The target was a YraN family protein. The antibody Fv was modelled against a site built from strands and loops, with a cluster of charged side chains alongside polar and hydrophobic surfaces.

Target sequence: MSIEEAGPHELGRLGERFAAAHLRRDRMQLLERNWKHRLGEIDLIARQRDVVVFCEVKTRRSERYGGPLAAVDGEKLRRVDRLARAWLKEHCRSSQPWRVDRMGLTVADGSRIVLEHRWGIRHGLQPDQHGLHDRDDRGGRDR

Starting Fv: VH: EVKLVESGGGLVKPGGSLKLSCTASGINFSLFELSWVRQIPEKRLEWVASIDNESEIYYPDSVKGRFTISRDNVRNILYLQMSSLRSEDTALYYCARGAYFSYWGQGTLVTVSS VL: DIVMTQAAFSNPVTLGTSASISCRSTKSLQRSPNYNDLYWYLQKPGQSPQLLIYQAKYRFSGVPDRFSSSGSGTDFTLRISRVEAEDVGVYYCAQDYDFPLTFGGGTKLEIK

The predicted pose of the binder on its target:
């Protein structure tokens, strides 16, 4: 199926594939794709050194009324924060630094893809301030 | 409280070898990047080596081939094996945790002198 | 390698007034409009460095709100409002945009 013929679902999958390739070119290791949780889902989860990167991908066909990375309200940011923390807890990484990135892909005339990567719309970096550990894969930290 | 303590520094002749250690209390190293950073007295800081939480290793050209960083996540120890030491390696060597160097030790002094 | 440049000394400041410390890089450190791979550290006399600001914007835990960072791309400024005696030391900027990781030469904050 050509990119111009893709419906919304197919377009989203294509956008996520391009986003994943972009993260790999930036030397990030992909950990998860389309991770689902009762609170929602996260499109891509990657590692950059010891930083966990949660990436939301938004794909649109036109920039006529604004780009795919229009401002995100505080409620959506809080939901993404909860999802990120849930993933970190499930994988025994609650103390690692993490951030949330957004990736916008615009499909323009002629099936061109324009990619914008916004780093760090959300972050966490204070493992000892949070002191609590659900499970550690080494079992070494207590509060 | 996170505390990092370096040890193993000392006086060594040019061409010699020395092994530095860094231990931590109150934290687990296993999930974090660990680094060595050195400071020549009254001069700038210089990154020396990093090992990430998946044991990928990074060095600048100035020490590549002479220094080896390693970690023992069971014992919660970071190491720096230095060989072929030169006078320009004389510095205070710090251990740092995290990709952003969030926590630093007090440093251990390495002096390379004839 | 990305070279980070700082003046060796700040202009001396009176306690309770503001100080600014500049840092310049030879390449842009900007990943996105509000994300720069620039970090600020303070080394107090006789102590090891401590993280103050990460990503050119965010204060590390326990850092007073009188410290702030501004700038983007190649030019960055650390601002200290209401300077206190405990702020004396050498301030370093550093970049984590490309390996090798590099530090500026440090700027010594002086009190009149």
């Amino acid at each position: 199926m050509s990119i111009e013929e893709a419906g919304p679902h197919e377009l989203g999958r294509l956008g996520e594939r391009f986003a994943a390739a972009h993260l790999r070119r930036d030397r990030m290791q992909l950990l998860e794709r389309n991770w689902k949780h009762r609170l929602g889902e996260i499109d891509l989860i990657a590692r950059q050194r010891d930083v966990v990167v949660f990436c939301e991908v938004k794909t649109r066909r036109s920039e006529r009324y604004g780009g795919p990375l229009a401002a995100v309200d505080g409620e959506k940011l809080r939901r993404v924060d909860r999802l990120a923390r849930a993933w970190l807890k499930e994988h025994c990484r609650s103390s690692q630094p993490w951030r949330v990135d957004r990736m916008g892909l615009t499909v323009a005339d002629g099936s061109r893809i324009v990619l914008e990567h916004r780093w760090g719309i959300r972050h966490g970096l204070q493992p000892d301030q949070h002191g609590l550990h659900d499970r550690d894969d080494r079992g070494g930290r207590d509060r | 409280e996170v505390k990092l303590v370096e040890s193993g520094g000392g006086l060594v002749k040019p061409g010699g070898s020395l092994k530095l250690s860094c231990t931590a209390s109150g934290i687990n190293f296993s999930l974090f990047e660990l680094s060595w950073v050195r400071q020549i007295p009254e001069k700038r800081l210089e990154w020396v080596a990093s090992i990430d939480n998946e044991s990928e290793i990074y060095y600048p050209d100035s020490v590549k081939g002479r220094f080896t960083i390693s970690r023992d996540n069971v014992r919660n120890i970071l190491y720096l094996q230095m060989s072929s030491l030169r006078s320009e390696d004389t510095a205070l060597y710090y251990c740092a945790r995290g990709a952003y160097f969030s926590y630093w030790g007090q440093g251990t002094l390495v002096t390379v002198s004839s | 390698d990305i070279v980070m440049t700082q003046a060796a000394f700040s202009n001396p400041v009176t306690l309770g007034t503001s100080a600014s410390i500049s840092c310049r890089s030879t390449k842009s450190l900007q990943r996105s409009p509000n994300y720069n791979d620039l970090y600020w550290y303070l080394q107090k006399p006789g102590q090891s460095p401590q993280l103050l600001i990460y990503q050119a914007k965010y204060r590390f835990s326990g850092v007073p709100d009188r410290f702030s960072s501004s700038g983007s791309g190649t030019d960055f400024t650390l601002r200290i409002s209401r300077v206190e005696a405990e702020d004396v030391g050498v301030y370093y900027c550093a970049q984590d945009y490309d390996f090798p990781l590099t530090f500026g030469g440090g700027t010594k904050l002086e009190i009149k």

Every structure and binding outcome here was predicted by computation, and none was measured. Binder residues carry H: or L: for the heavy or light chain, target residues have no prefix, and numbering is sequential along each chain rather than following an antibody scheme.

In the starting model, H:Asp52 formed a salt bridge with Arg47, while H:Glu33 and L:Asp96 both paired with Arg49. CDR-H1 lay against Arg93, Ser95 and Gln96, and the light chain covered Trp119, His123 and Leu125. Each variant was made from, and compared with, the best design so far, called the parent.

H:Phe32→Tyr ranked far worse than the starting design. The original CDR-H1 ring had rested against Ser95 and Gln96. Tyrosine adds only a hydroxyl, yet the variant could not be placed reliably on the target. That group needs extra space, which the starting pose may not have offered.

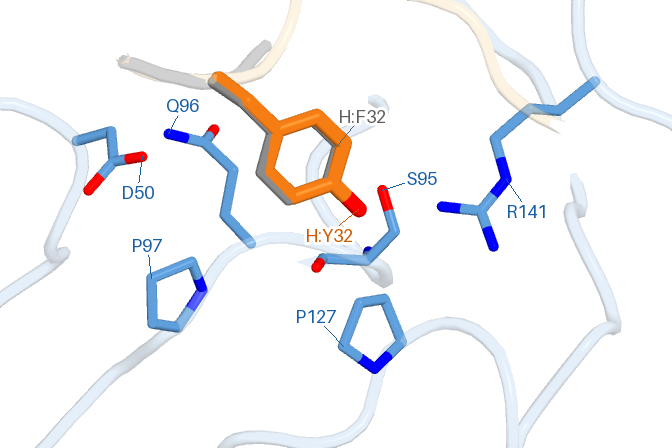
H:Phe32→Tyr is overlaid on the parent's pose near Ser95 and Gln96, with the old side chain gray, the new one orange and target residues blue. Dashes in these pictures mark polar contacts in a single prediction; the text follows the consensus of the predictions, so the two can differ.

Combining H:Gly26→Ser, H:Leu31→Phe, H:Phe32→His and L:Tyr58→Ser gave a variant that scored far below the parent. H:Leu31 had contacted Arg93 and Gln96, with a backbone hydrogen bond to the latter, and L:Tyr58 had leaned on His123. H:Gly26 had no consistent partner. With several contact residues altered and no trustworthy pose, no single mutation could be blamed.

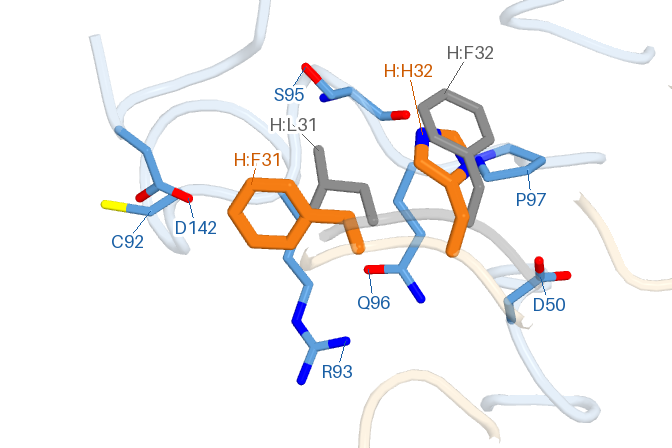
H:Leu31→Phe and H:Phe32→His are shown with Arg93, Ser95 and Gln96.

With H:Phe32→Glu, the Fv was predicted to bind much more weakly. Its position on the target was uncertain, but a flexible carboxylate that prefers water was probably a poor substitute for a flat ring against Ser95 and Gln96.

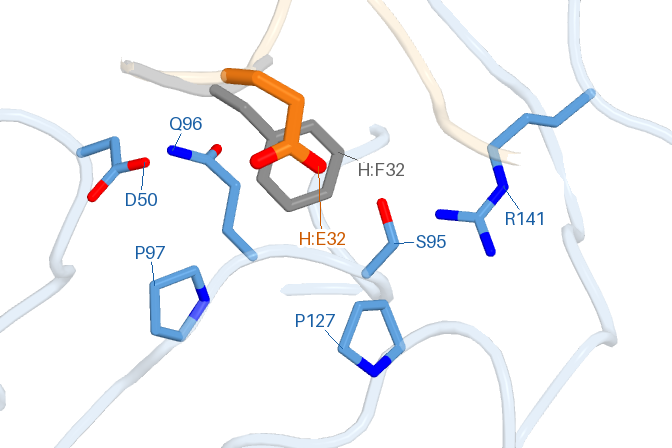
H:Phe32→Glu is overlaid on the parent's pose beside Ser95, Gln96 and Pro97.

H:Phe32→Arg together with L:Ser32→Asp ranked far worse, and no dependable complex emerged. In CDR-L1, L:Ser32 had nestled against Arg118 and Trp119, hydrogen bonding to the Trp119 backbone. An aspartate near Arg118 might look attractive, but its effect could not be separated from that of replacing the heavy-chain ring.

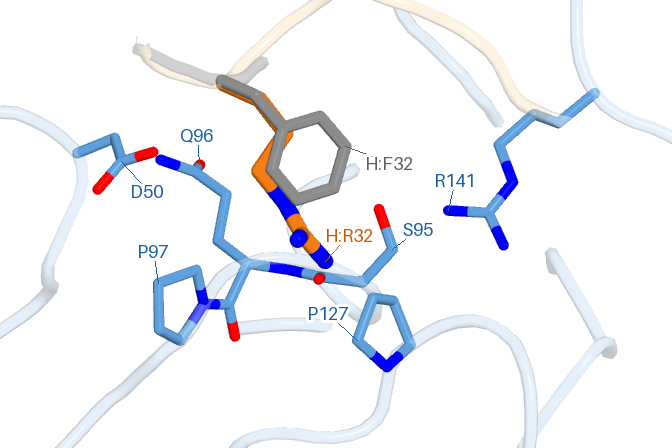
H:Phe32→Arg is overlaid on the parent's pose near Ser95 and Gln96.

A variant carrying H:Leu31→Thr, H:Glu54→Tyr, L:Tyr35→Val and L:Ser61→Asn scored far below the parent. H:Glu54 had touched Arg47, and L:Tyr35 had lain across Arg99, Trp119 and Gly120, whereas L:Ser61 had no stable contact. Shrinking H:Leu31 and L:Tyr35 may have cost packing surface, although the new pose was too uncertain to show this.

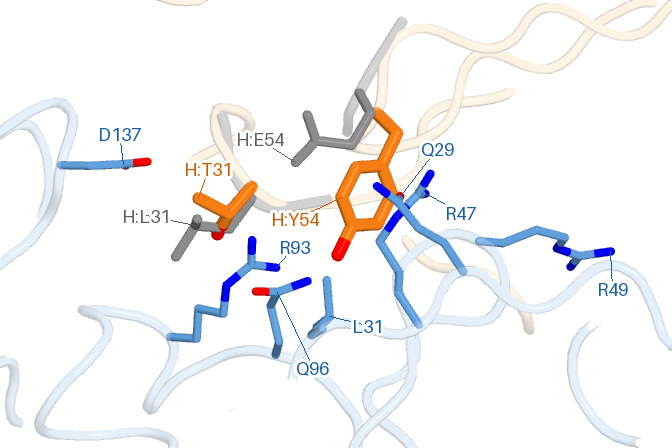
H:Leu31→Thr and H:Glu54→Tyr are overlaid on the parent's pose with Arg47, Arg93 and Gln96.

Pairing H:Ser30→Tyr with H:Phe32→Trp led to much weaker predicted binding. H:Ser30 had no regular contact to lose, and tryptophan kept an aromatic ring at H:32. No convincing pose was found, so the added bulk at either position remained a possible cause.

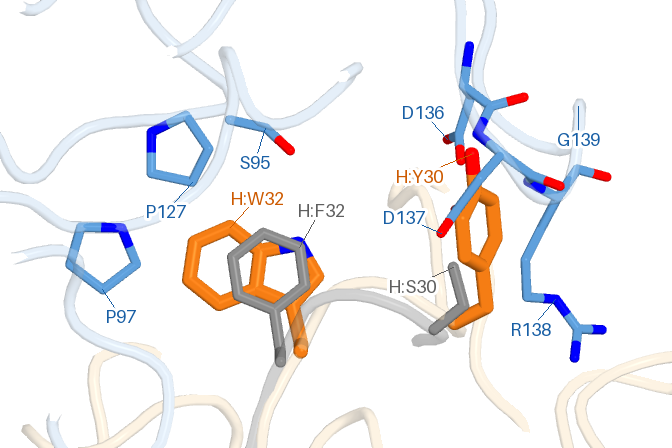
H:Ser30→Tyr and H:Phe32→Trp are overlaid on the parent's pose near Ser95 and Pro97.

H:Asp52→Glu ranked better and became the new parent. This CDR-H2 residue kept its salt bridge to Arg47 and its contact with Arg49, and the side chain, longer by one methylene, now also lay against Arg47. The pose shifted, separating H:Val2 from Asp128 and loosening H:Glu54 from Arg47. The extra reach probably allowed a better fit around the same charge pair.

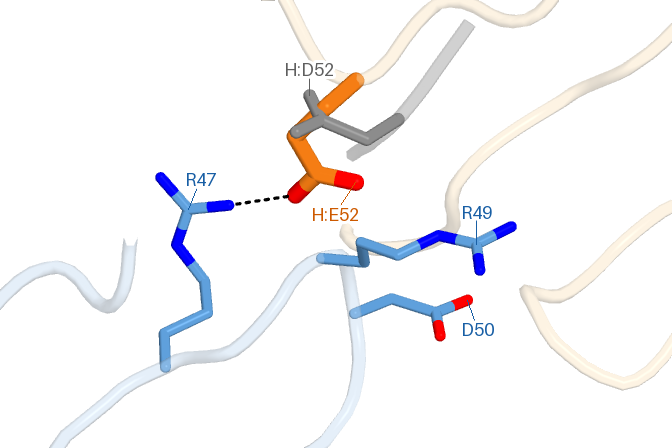
H:Asp52→Glu is shown with Arg47, Arg49 and Asp50.

On that parent, H:Phe32→Tyr plus L:Phe60→Tyr ranked far worse. L:Phe60 had made a hydrophobic contact with Leu125, and the variant had no reliable placement. Because the heavy-chain mutation had already been damaging alone, the result said little about the light-chain one.

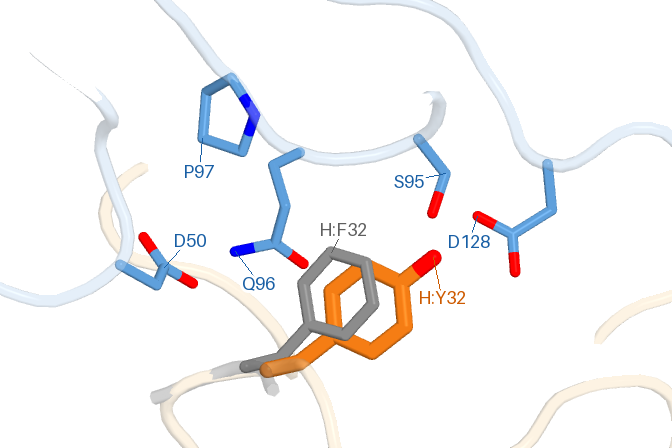
H:Phe32→Tyr is overlaid on the parent's pose with Ser95, Gln96 and Asp128.

The variant with H:Glu56→Asn and L:Asn34→Asp was predicted to bind more tightly, and both mutations were kept. In the parent, H:Glu56 had formed a salt bridge with Arg47, whereas the asparagine only grazed Arg27. L:34 had no persistent target contact before or after. These contacts did not explain the gain.

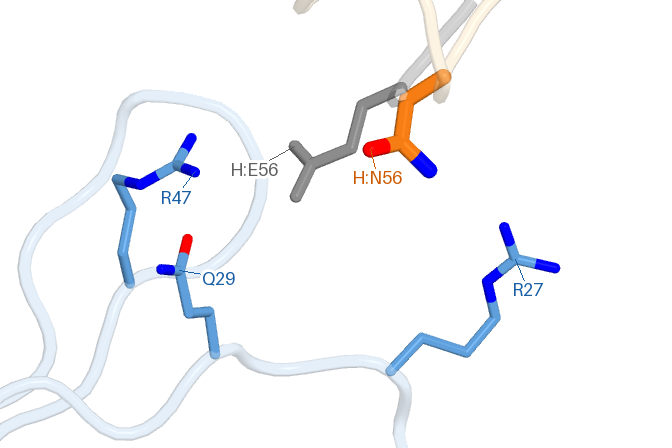
H:Glu56→Asn appears with Arg27, Gln29 and Arg47.

H:Ala99→Arg with L:Tyr35→Leu scored far below the parent, leaving the pose in doubt. In CDR-H3, H:Ala99 had sat against Arg49 and made a backbone hydrogen bond to Asp50. A long, positive side chain there could have crowded or repelled Arg49, while leucine removed the light-chain ring beside Trp119. Either change might have been responsible.

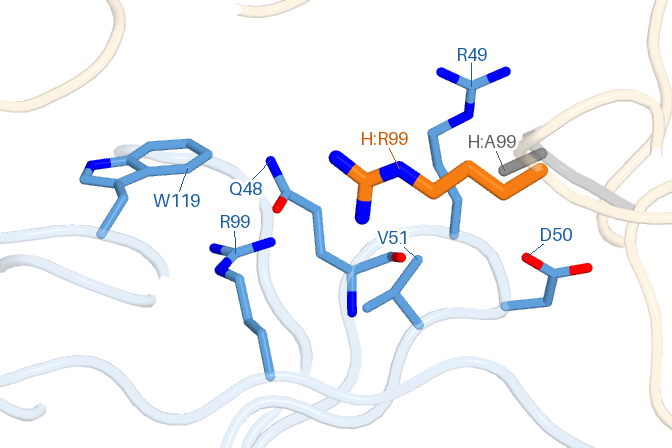
H:Ala99→Arg is overlaid on the parent's pose near Arg49, Asp50 and Val51.

H:Asn28→Lys, H:Ser30→Arg, H:Asn56→Lys and H:Ala99→Ser together scored above the parent and were all carried forward. H:Ser99 gave up alanine's packing against Arg49, kept the backbone hydrogen bond to Asp50 and added a hydrogen bond to that same residue. H:28 still only brushed Asp128, H:56 likewise Arg27, and H:30 remained without a steady partner. A small hydroxyl suits a neighboring aspartate, but the added positive charges may also have mattered, and none of the four was tested alone.

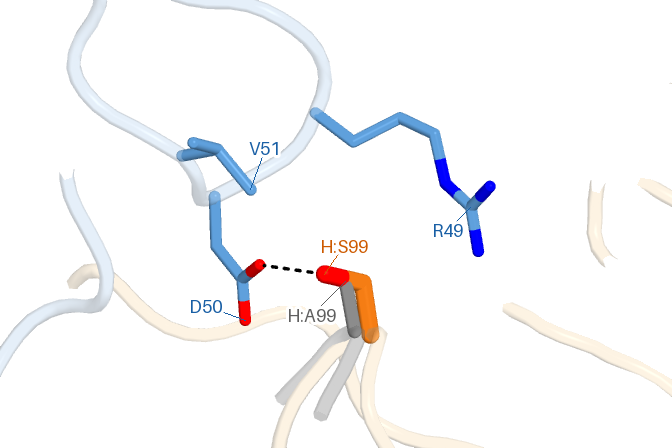
H:Ala99→Ser is shown with Arg49, Asp50 and Val51.

The combination of H:Arg30→Ser, H:Phe32→Gln, H:Ser102→Asp and L:Leu101→Tyr was predicted to bind far more weakly. H:Ser102 had only skimmed Leu125, and L:Leu101 had scarcely reached Arg49. Losing H:Phe32 was a plausible cause given the earlier variants, but there was no reliable model to inspect.

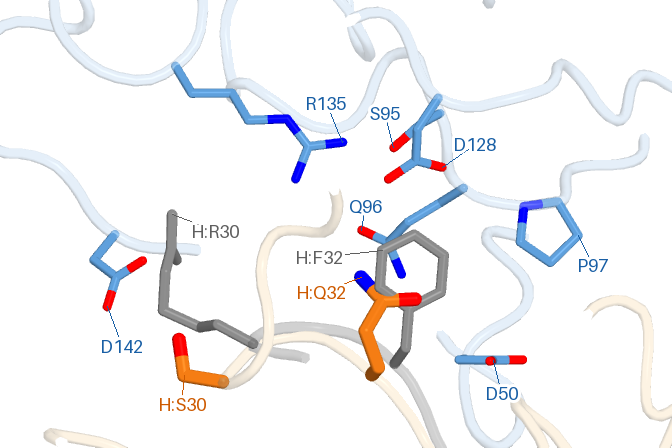
H:Phe32→Gln and H:Arg30→Ser are overlaid on the parent's pose with Ser95, Gln96 and Pro97.

H:Ser99→Thr plus L:Tyr35→Glu ranked far worse and yielded no credible placement. Threonine retained the hydroxyl but added a methyl branch that may not have fitted beside Asp50. Glutamate meanwhile took away the aromatic surface against Trp119, so the two effects were confounded.

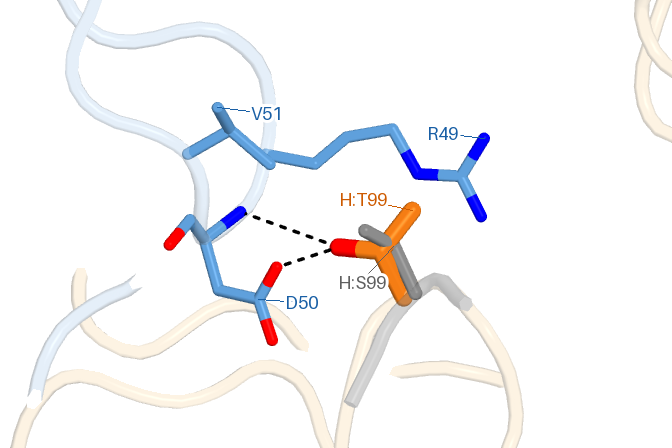
H:Ser99→Thr appears beside Arg49, Asp50 and Val51.

L:Ser32→Trp scored far below the parent. The indole spread across Glu116, His117, Arg118 and Trp119, but serine's hydrogen bond to the Trp119 backbone was gone. The pose also moved, so that H:Ile27 left Asp128, H:Leu31 lost its hydrogen bond to Gln96 and H:Phe32 no longer rested on that residue. A broader local contact apparently came at the expense of CDR-H1.

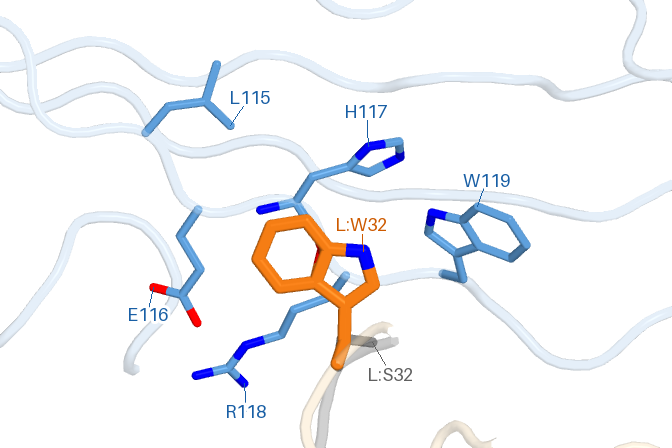
L:Ser32→Trp is shown with Glu116, His117, Arg118 and Trp119.

With H:Phe32→Tyr, H:Glu54→Ser, H:Ser102→Asp and L:Phe99→Leu, the Fv ranked worse. The tyrosine hydrogen bonded to Ser95, including its backbone, in place of the former packing. H:54 lost its faint contacts with Gln29 and Arg47, as did L:99 with Arg49, and H:102 still only grazed Leu125. In the shifted pose, L:Tyr54 gained packing against His123, but Asp128 lost both H:Ile27 and its salt bridge with H:Arg97. The new bonds seemingly did not repay these losses.

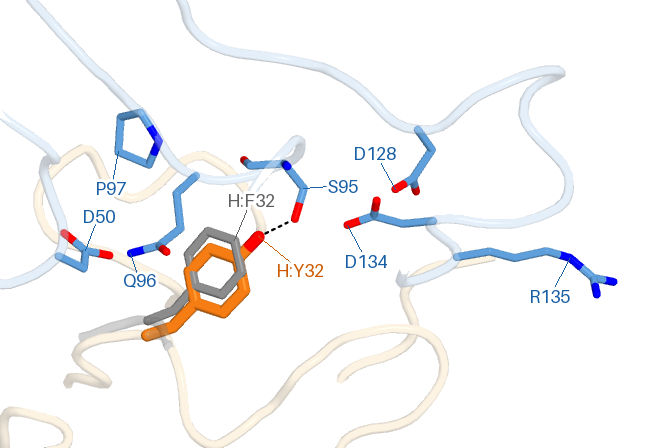
H:Phe32→Tyr appears with Ser95, Gln96 and Asp128.

H:Tyr100→Asn ranked about level with the parent and was not kept. The CDR-H3 ring had covered Val51, Pro97 and Leu125, whereas asparagine hardly reached Leu125. Elsewhere, L:Pro33 left Arg118, but H:Lys28 met Leu132 and H:Phe32 met Pro97, which may have compensated.

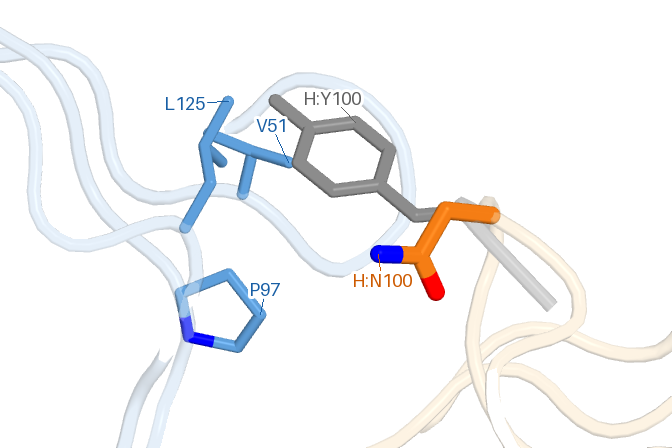
H:Tyr100→Asn is shown with Val51, Pro97 and Leu125.

The best design carried H:Asn28→Lys, H:Ser30→Arg, H:Asp52→Glu, H:Glu56→Lys (by way of asparagine), H:Ala99→Ser and L:Asn34→Asp. It ranked far better than the start, and its interface was predicted with confidence.

Final Fv: VH: EVKLVESGGGLVKPGGSLKLSCTASGIKFRLFELSWVRQIPEKRLEWVASIENESKIYYPDSVKGRFTISRDNVRNILYLQMSSLRSEDTALYYCARGSYFSYWGQGTLVTVSS VL: DIVMTQAAFSNPVTLGTSASISCRSTKSLQRSPDYNDLYWYLQKPGQSPQLLIYQAKYRFSGVPDRFSSSGSGTDFTLRISRVEAEDVGVYYCAQDYDFPLTFGGGTKLEIK

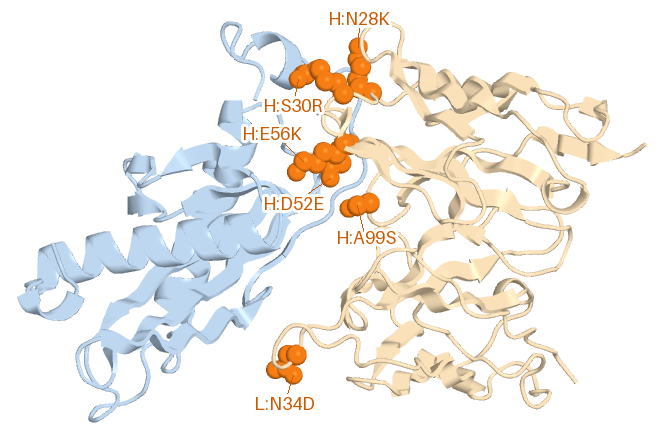
The final complex is shown with the target pale blue, the binder pale orange and the side chains that differ from the start as orange spheres.

Overall, the predictions favored acidic partners for Arg47 and Arg49: H:Glu33 and L:Asp96 for Arg49, and glutamate over aspartate at H:52 for Arg47, the only gain traced to a single mutation. Another acid at H:56 was dispensable. Beside Asp50, the best designs had a small residue at H:99, with serine adding a hydrogen bond, while H:Arg97 supplied a positive partner for Asp128.

For packing, the predictions favored phenylalanine at H:32 against Ser95 and Gln96, next to H:Leu31, and a small, hydrogen-bonding serine at L:32 beside Trp119. L:Tyr35 lay against that same tryptophan, and the aromatic L:Tyr54, L:Tyr58 and L:Phe60 covered His123 and Leu125. The ring at H:100 mattered less than its contacts suggested. The clearest changes to avoid were replacing H:Phe32, even with tyrosine, and putting a bulky ring at L:32. Removing the L:Tyr35 ring or enlarging H:99 beyond serine also looked risky, although those mutations appeared only in combinations.